# Mutations in a minibinder against a CopY family regulator

The target is a CopY family transcriptional regulator.

Target sequence: MYGIPDQLKALSSSEEQVLLALWAAGPRAARREIGEQLPGKHWADATILNFLYRLEAKGWVKSEKEGNRNLYTPTITRRAYGVYCMKERLETLFGGDLPAAVRALVSESSCTQGQLEQAVRVLEEKYAEAGEYDFYD

Starting binder sequence: SKNLSEDLQDAILDRAAYEIFKVTGPDGNQTADALRALEQRLLNGAEEIAKQLAPPEDLAEATEYYKQILREFFAELIAMAEQ

Folding the sequences together gives this model.
Amino acid sequence: MYGIPDQLKALSSSEEQVLLALWAAGPRAARREIGEQLPGKHWADATILNFLYRLEAKGWVKSEKEGNRNLYTPTITRRAYGVYCMKERLETLFGGDLPAAVRALVSESSCTQGQLEQAVRVLEEKYAEAGEYDFYD
Amino acid sequence: SKNLSEDLQDAILDRAAYEIFKVTGPDGNQTADALRALEQRLLNGAEEIAKQLAPPEDLAEATEYYKQILREFFAELIAMAEQ
């Protein structure tokens, strides 16, 4: 994760929960809207705001003023974060060996046959776009 | 508080969260004793912060609301630090 490895290492589970809630609330979300997305927990208002300041300091969130309150927007999409996390785990647990990681995932998880078939189609499409000889560089 | 406008309550809440962030930092790895000391420092300055946010007629209630926010936040942090 070349661009932001320190940011990933610095996120606590509570910080990640707030970031997930922000993605669910959408861009330009107020504190209250973010709090409504925090499942199974009662979070004090100041606690939510404190974590938002932490996330902003770490570059994951930006804020803007609207009257006497802030509106928050994530700087990275949920999808990009997910890719970031998967690549980091691929590197640390599989030595960057994508075929080994995919084999393990298919063998060890509860992926449905439909999910596997859809994933194969995605990979075949990407392979065709890249050209065969580029695939082996 | 019941007598403060919603806009003023939001401003007080945001300011309290900011002041807490300034003293605890982005990582928040303080001991329970350090957190108690930081809480007391912020409580001692609460009226001065409230003066910056509220008109004189609301100052007493704004100060108490600000203090309530600080106490609630630090109670949570201290409980986490003692686990």

Nothing here is measured: every structure and every effect on binding is a computed prediction.

## L13F/F21Y

The starting binder is the first parent sequence. On its helix 1, Leu13 packs against target Arg31, Asp45, Ala46 and Leu49, and Phe21 against target Tyr53, Arg54 and Ala57. Does L13F/F21Y retain, exceed or fall short of the parent's predicted binding?

Prediction: It falls far short and is set aside. No reliable bound arrangement emerges. Both side chains grow and may crowd the interface, but neither mutation can be blamed alone.

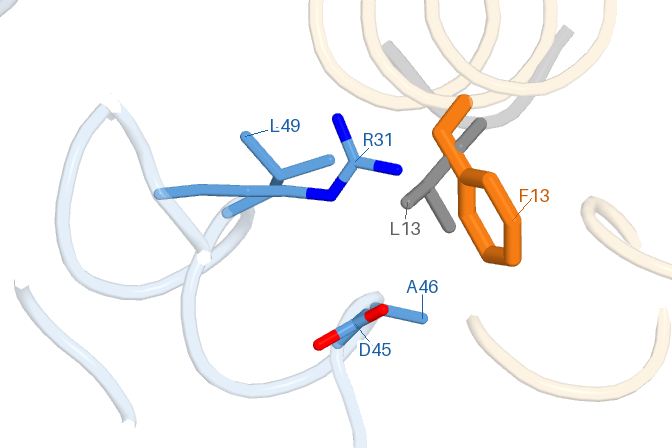
L13F beside target Arg31, Asp45, Ala46 and Leu49, with the old side chain gray, the new one orange and target residues blue. Only one of the repeated predictions is pictured each time, with dashes for its possible hydrogen bonds; only those that persist from model to model count as bonds in the text.

## E76D

Glu76, on binder helix 3, hydrogen-bonds to target Thr47. How would E76D change the interaction with the target?

Prediction: It would strengthen it, and E76D joins the parent sequence. Asp76 keeps the Thr47 bond, adds one to the backbone of target Ala44, and rests against Trp43 and Thr47. Binder Met80 also gains contact with target Trp43 and Phe51. Aspartate offers the same charge on a shorter side chain, which may let helix 3 settle closer.

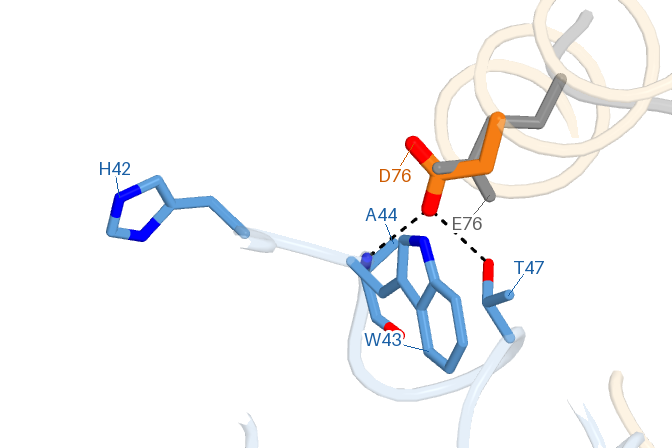
E76D with target His42, Trp43, Ala44 and Thr47.

## L13E

Binder Leu13 lies among the target's charged Arg31 and Asp45 and nonpolar Ala46 and Leu49. Is L13E harmful or helpful?

Prediction: Very harmful, apparently, so leucine stays. The binder can no longer be placed with confidence. Glutamate probably sacrifices nonpolar packing while bringing a negative charge near Asp45.

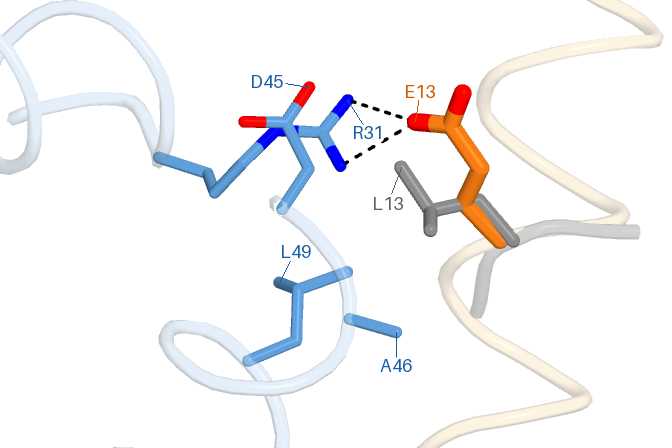
L13E with target Arg31, Asp45, Ala46 and Leu49.

## D14I/D76L

Binder Asp14, on helix 1, hydrogen-bonds to target Tyr53. Binder Asp76 touches target Trp43 and bonds to Thr47 and the Ala44 backbone. Is D14I/D76L a stronger or weaker binder than the parent sequence?

Prediction: Much weaker, with no dependable model of the complex, so both aspartates remain. Hydrocarbon side chains cannot make these hydrogen bonds, a likely cause, though each mutation's share is unknown.

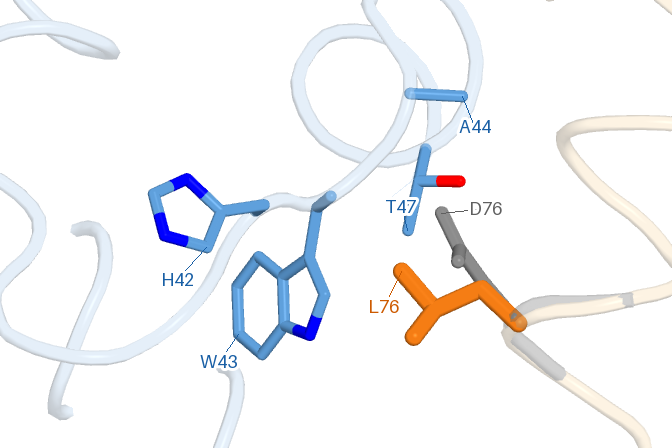
D76L, with the variant laid onto the parent's pose, near target His42, Trp43, Ala44 and Thr47.

## L13E/F21Y

Binder Leu13 contacts target Arg31, Asp45, Ala46 and Leu49, while Phe21, two turns along, covers target Tyr53, Arg54 and Ala57. Does L13E/F21Y retain, exceed or fall short of the parent's binding?

Prediction: It falls far short, finds no trustworthy placement and is dropped. L13E alone already causes a large predicted loss, so this variant says little about tyrosine at position 21.

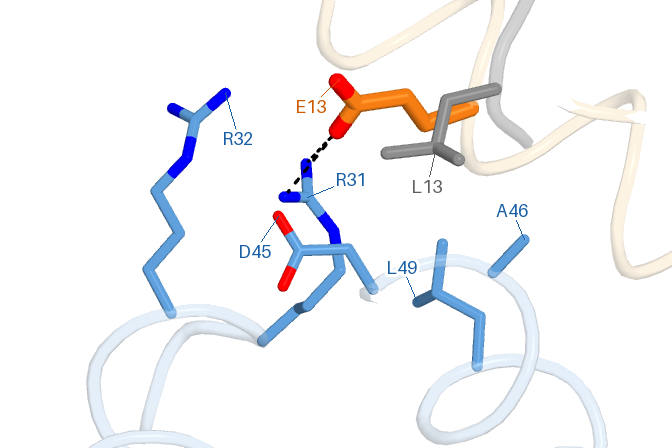
L13E with target Arg31, Arg32, Asp45, Ala46 and Leu49.

## L13K

Lysine puts a positive charge where binder Leu13 meets target Arg31, Asp45, Ala46 and Leu49. How would L13K change the interaction?

Prediction: It would greatly weaken it, and the parent sequence stands. The binding geometry becomes uncertain. Lysine could in principle pair with Asp45, but lost leucine packing and the nearby Arg31 may outweigh that attraction.

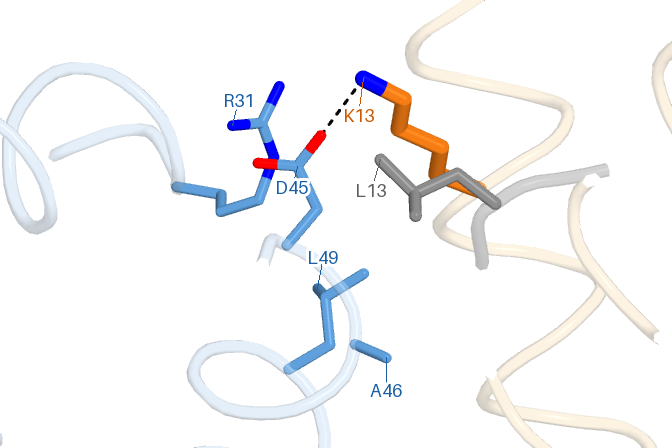
L13K with target Arg31, Asp45, Ala46 and Leu49.

## D7S/A34E

Asp7, early in binder helix 1, only grazes Asn68 in a target loop. Ala34, on binder helix 2, has no consistent contact with the target. Is D7S/A34E harmful or helpful?

Prediction: Helpful, apparently, and both mutations are carried forward. The small hydroxyl side chain of Ser7 hydrogen-bonds to Asn68, while Glu34 still has no lasting partner on the target. The new bond is a plausible explanation, but no variant separates the two mutations.

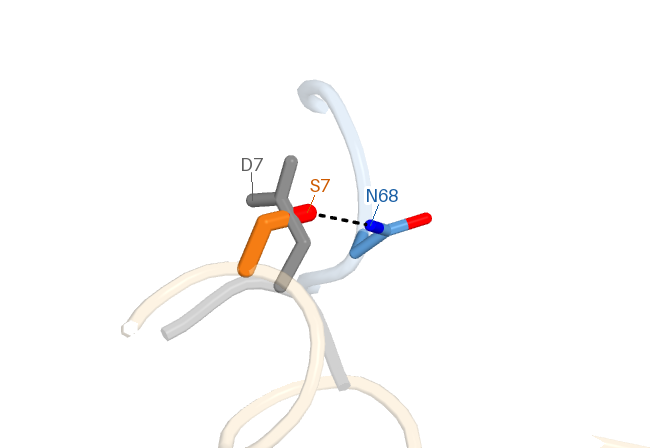
D7S with target Asn68.

## A11Q/F73Y

In the current parent, Ala11 on helix 1 does not steadily touch the target. Phe73 on helix 3 lies against target Ala46, Thr47 and Asn50. Is A11Q/F73Y a stronger or weaker binder?

Prediction: Neither; it is about on par with the parent and is not kept. Gln11 finds no stable partner. Tyr73 preserves the packing and adds hydrogen bonds to target Asn50 and Arg54, which may only repay the cost of taking its hydroxyl out of water.

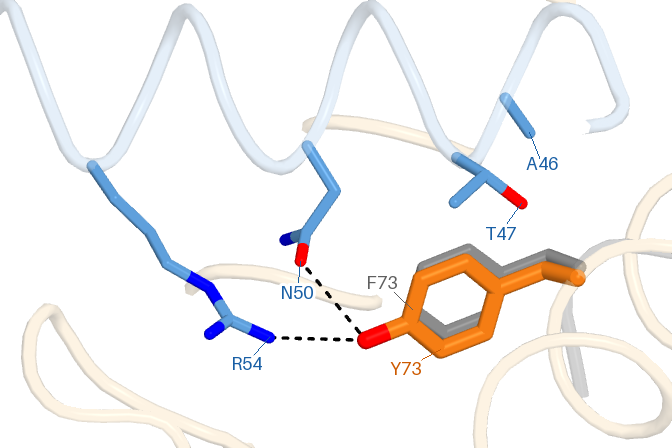
F73Y with target Ala46, Thr47, Asn50 and Arg54.

## F73A

Alanine removes the ring that binder Phe73 sets against target Ala46, Thr47 and Asn50. Does F73A retain, exceed or fall short of the parent's binding?

Prediction: It exceeds it, and F73A enters the parent sequence. Ala73 touches only Ala46, but binder Ala17 now reaches that residue too, and binder Phe21 gains a backbone hydrogen bond with target Asn50. Removing the ring may let helix 1 seat better against the target helix.

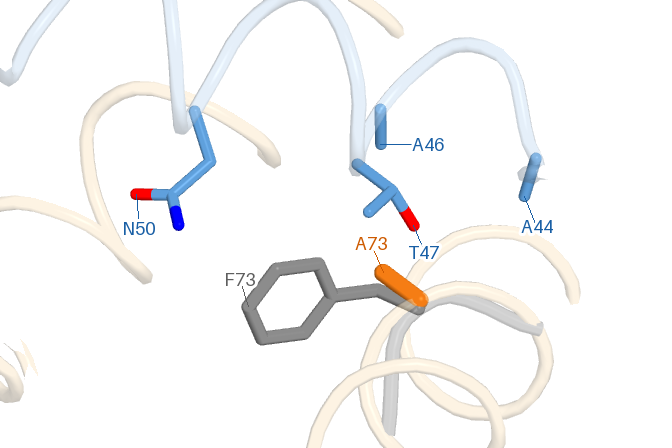
F73A with target Ala44, Ala46, Thr47 and Asn50.

## D27Y

Asp27, in a binder loop, forms a salt bridge with target Lys58 in the starting design but now only brushes Arg54 and Lys58. How would D27Y change the interaction?

Prediction: It likely wouldn't change it, so Asp27 stays. Tyr27 leans on Lys58, as aromatic rings often do on lysine, but this loop position seems to contribute little with either residue.

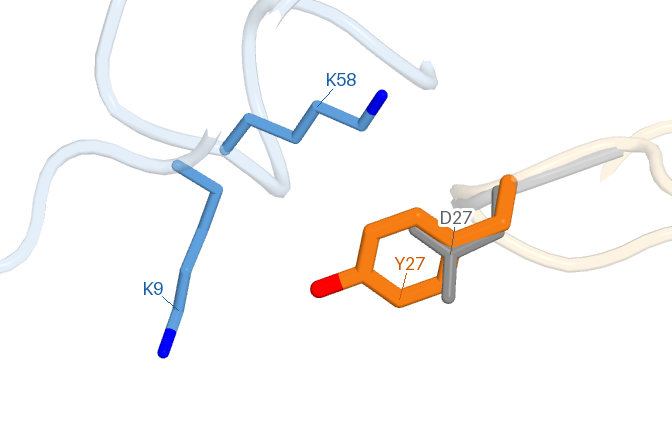
D27Y with target Lys9 and Lys58.

## D10Y/L13R

On binder helix 1, Asp10 now makes slight contact with target Asn68, and Leu13 sits against target Asp45, Ala46 and Leu49. Is D10Y/L13R harmful or helpful?

Prediction: Neither, apparently, and the parent is unchanged. Tyr10 lies on target Asn68 and Arg69 and hydrogen-bonds to the Asn70 backbone. Arg13 forms a salt bridge with Asp45 but approaches the like-charged target Arg31. Binder Asp14 gains packing against target Tyr53, and binder Ala17 meets target Asn50, replacing binder Phe21 in a backbone hydrogen bond with it. Gains and losses may cancel.

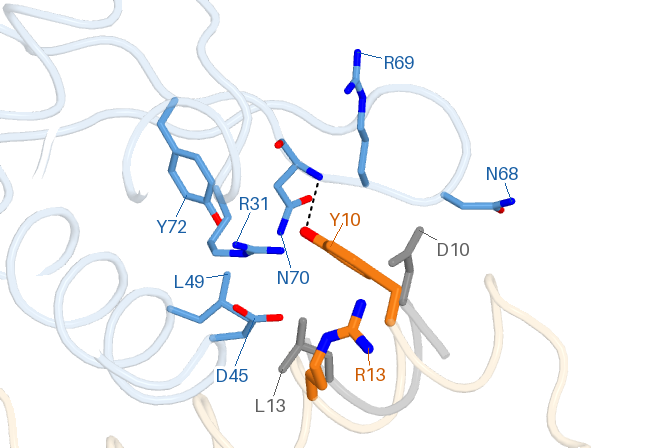
D10Y/L13R with target Arg31, Asp45, Leu49, Asn68, Arg69, Asn70 and Tyr72.

## G28A

Gly28, in the binder loop after helix 1, scarcely reaches target Arg54. Is G28A a stronger or weaker binder than the parent sequence?

Prediction: Neither; it is about level, and glycine is retained. The added methyl group rests on Arg54, probably too small a contact to matter.

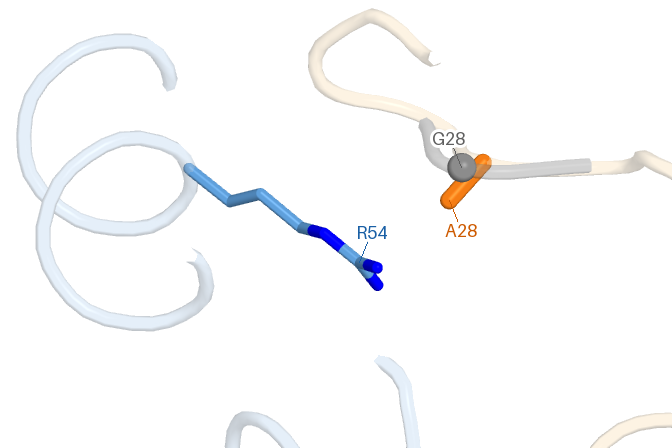
G28A with target Arg54.

## A17Y

Ala17, on binder helix 1, nestles against target Ala46, Leu49 and Tyr53. Does A17Y retain, exceed or fall short of the parent's binding?

Prediction: It falls far short and is discarded. No convincing complex is modelled. A space that suits a methyl group probably cannot hold an aromatic ring without forcing the helices apart.

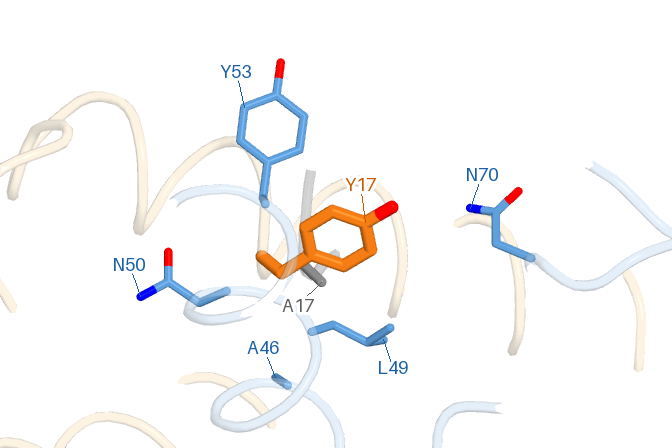
A17Y with target Ala46, Leu49, Asn50, Tyr53 and Asn70.

## A17H

Histidine places a smaller ring than tyrosine's where binder Ala17 meets target Ala46, Leu49 and Tyr53. How would A17H change the interaction?

Prediction: It would weaken it severely, so Ala17 stays. His17 keeps Leu49 and Tyr53 but loses Ala46. Although binder Leu77 gains contact with target Phe51, the binder loses its Ser7 bond to Asn68, its Phe21 backbone bond with Asn50 and its Asp76 packing against Trp43. Such scattered losses suggest that bulk here shifts the whole binder.

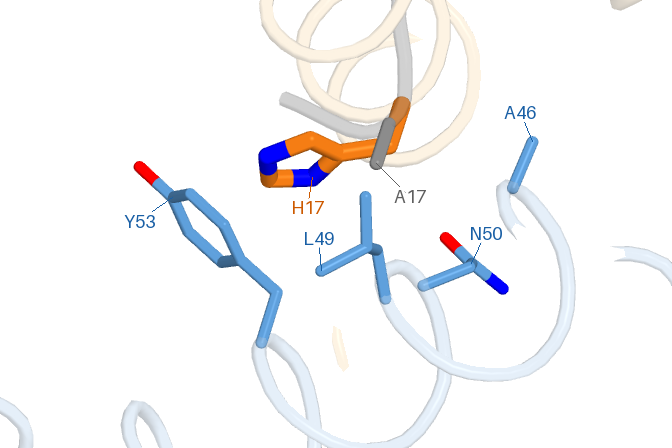
A17H with target Ala46, Leu49, Asn50 and Tyr53.

## A73L

Binder Ala73, on helix 3, touches only target Ala46. Is A73L harmful or helpful?

Prediction: Neither, apparently, and alanine is kept. Leu73 reaches target Thr47 and Asn50 as well as Ala46. Binder Ala17 trades Ala46 for Asn50 and takes over the backbone bond from Phe21, while binder Asp14 gains packing against target Tyr53. The interface seems to accommodate leucine more easily than an aromatic ring.

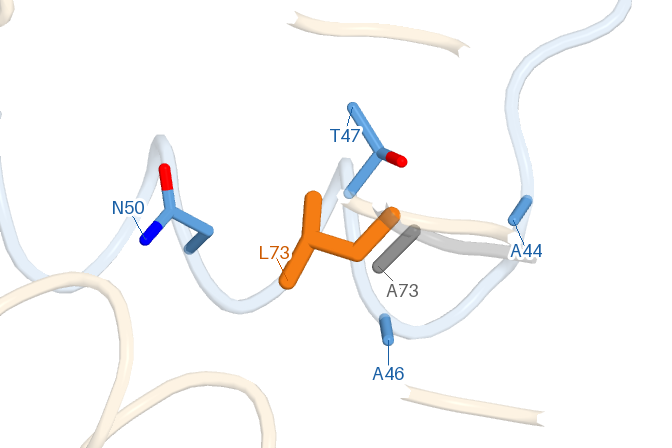
A73L with target Ala44, Ala46, Thr47 and Asn50.

## L13R/A73T

Binder Leu13 contacts target Asp45, Ala46 and Leu49, and binder Ala73 also touches Ala46. Is L13R/A73T a stronger or weaker binder than the parent sequence?

Prediction: Neither; it is roughly equal and is not adopted. Arg13 lies against Asp45, close to the positive target Arg31. Thr73 touches target Ala46 and Thr47, and binder Ala17 gains target Asn50. The contacts do not explain why arginine is tolerated where lysine is not, and both arginine variants have a later parent and a second mutation.

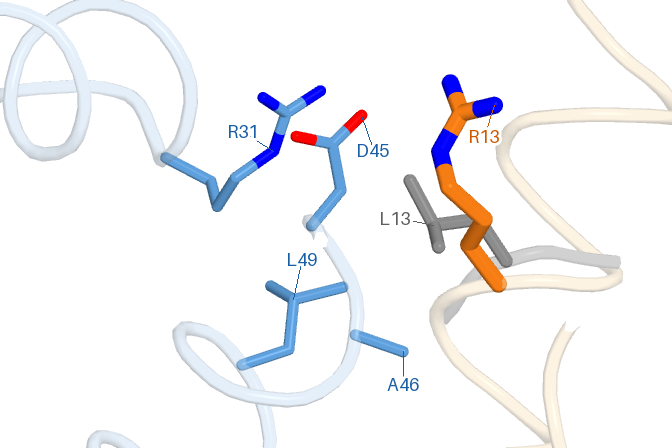
L13R with target Arg31, Asp45, Ala46 and Leu49.

## What the predictions favor

The highest-ranked design carries D7S/A34E/F73A/E76D. Its interface is modelled with confidence, and it is predicted to be far better than the start.

Final binder sequence: SKNLSESLQDAILDRAAYEIFKVTGPDGNQTADELRALEQRLLNGAEEIAKQLAPPEDLAEATEYYKQILREAFADLIAMAEQ

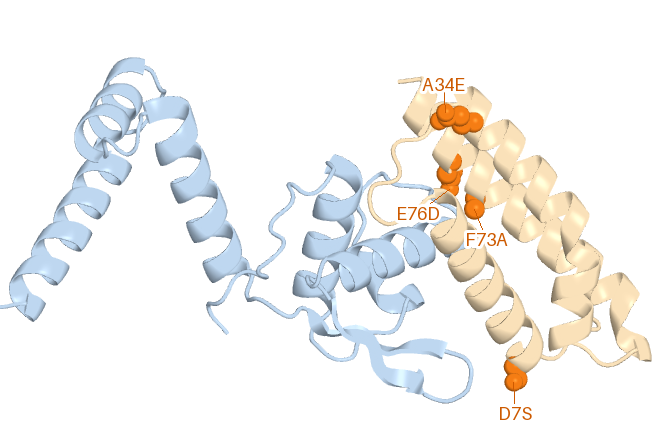
The final complex, with the target pale blue, the binder pale orange and side chains that differ from the start as orange spheres.

The predictions favor a binder whose helices 1 and 3 fit closely around the target helix running from Asp45 to Lys58. On binder helix 1, that means a small alanine at 17, flanked by Leu13 against target Leu49 and by the rings of Tyr18 and Phe21 against target Tyr53, with binder Ile20 on target Asn50. Short polar side chains supply hydrogen bonds: Asp14 to target Tyr53 and Asn70, and Ser7 to target Asn68.

On helix 3, aspartate is preferred to glutamate at 76, bonding to target Thr47 and the Ala44 backbone while binder Met80 covers target Trp43 and Phe51. Position 73 does better with alanine than phenylalanine, and leucine serves about as well as alanine. Extra contacts from binder loop positions 27 and 28 bring no clear predicted gain.

The predictions argue against rings at binder position 17, glutamate or lysine at 13, the L13F/F21Y pair, and making positions 14 and 76 hydrophobic together.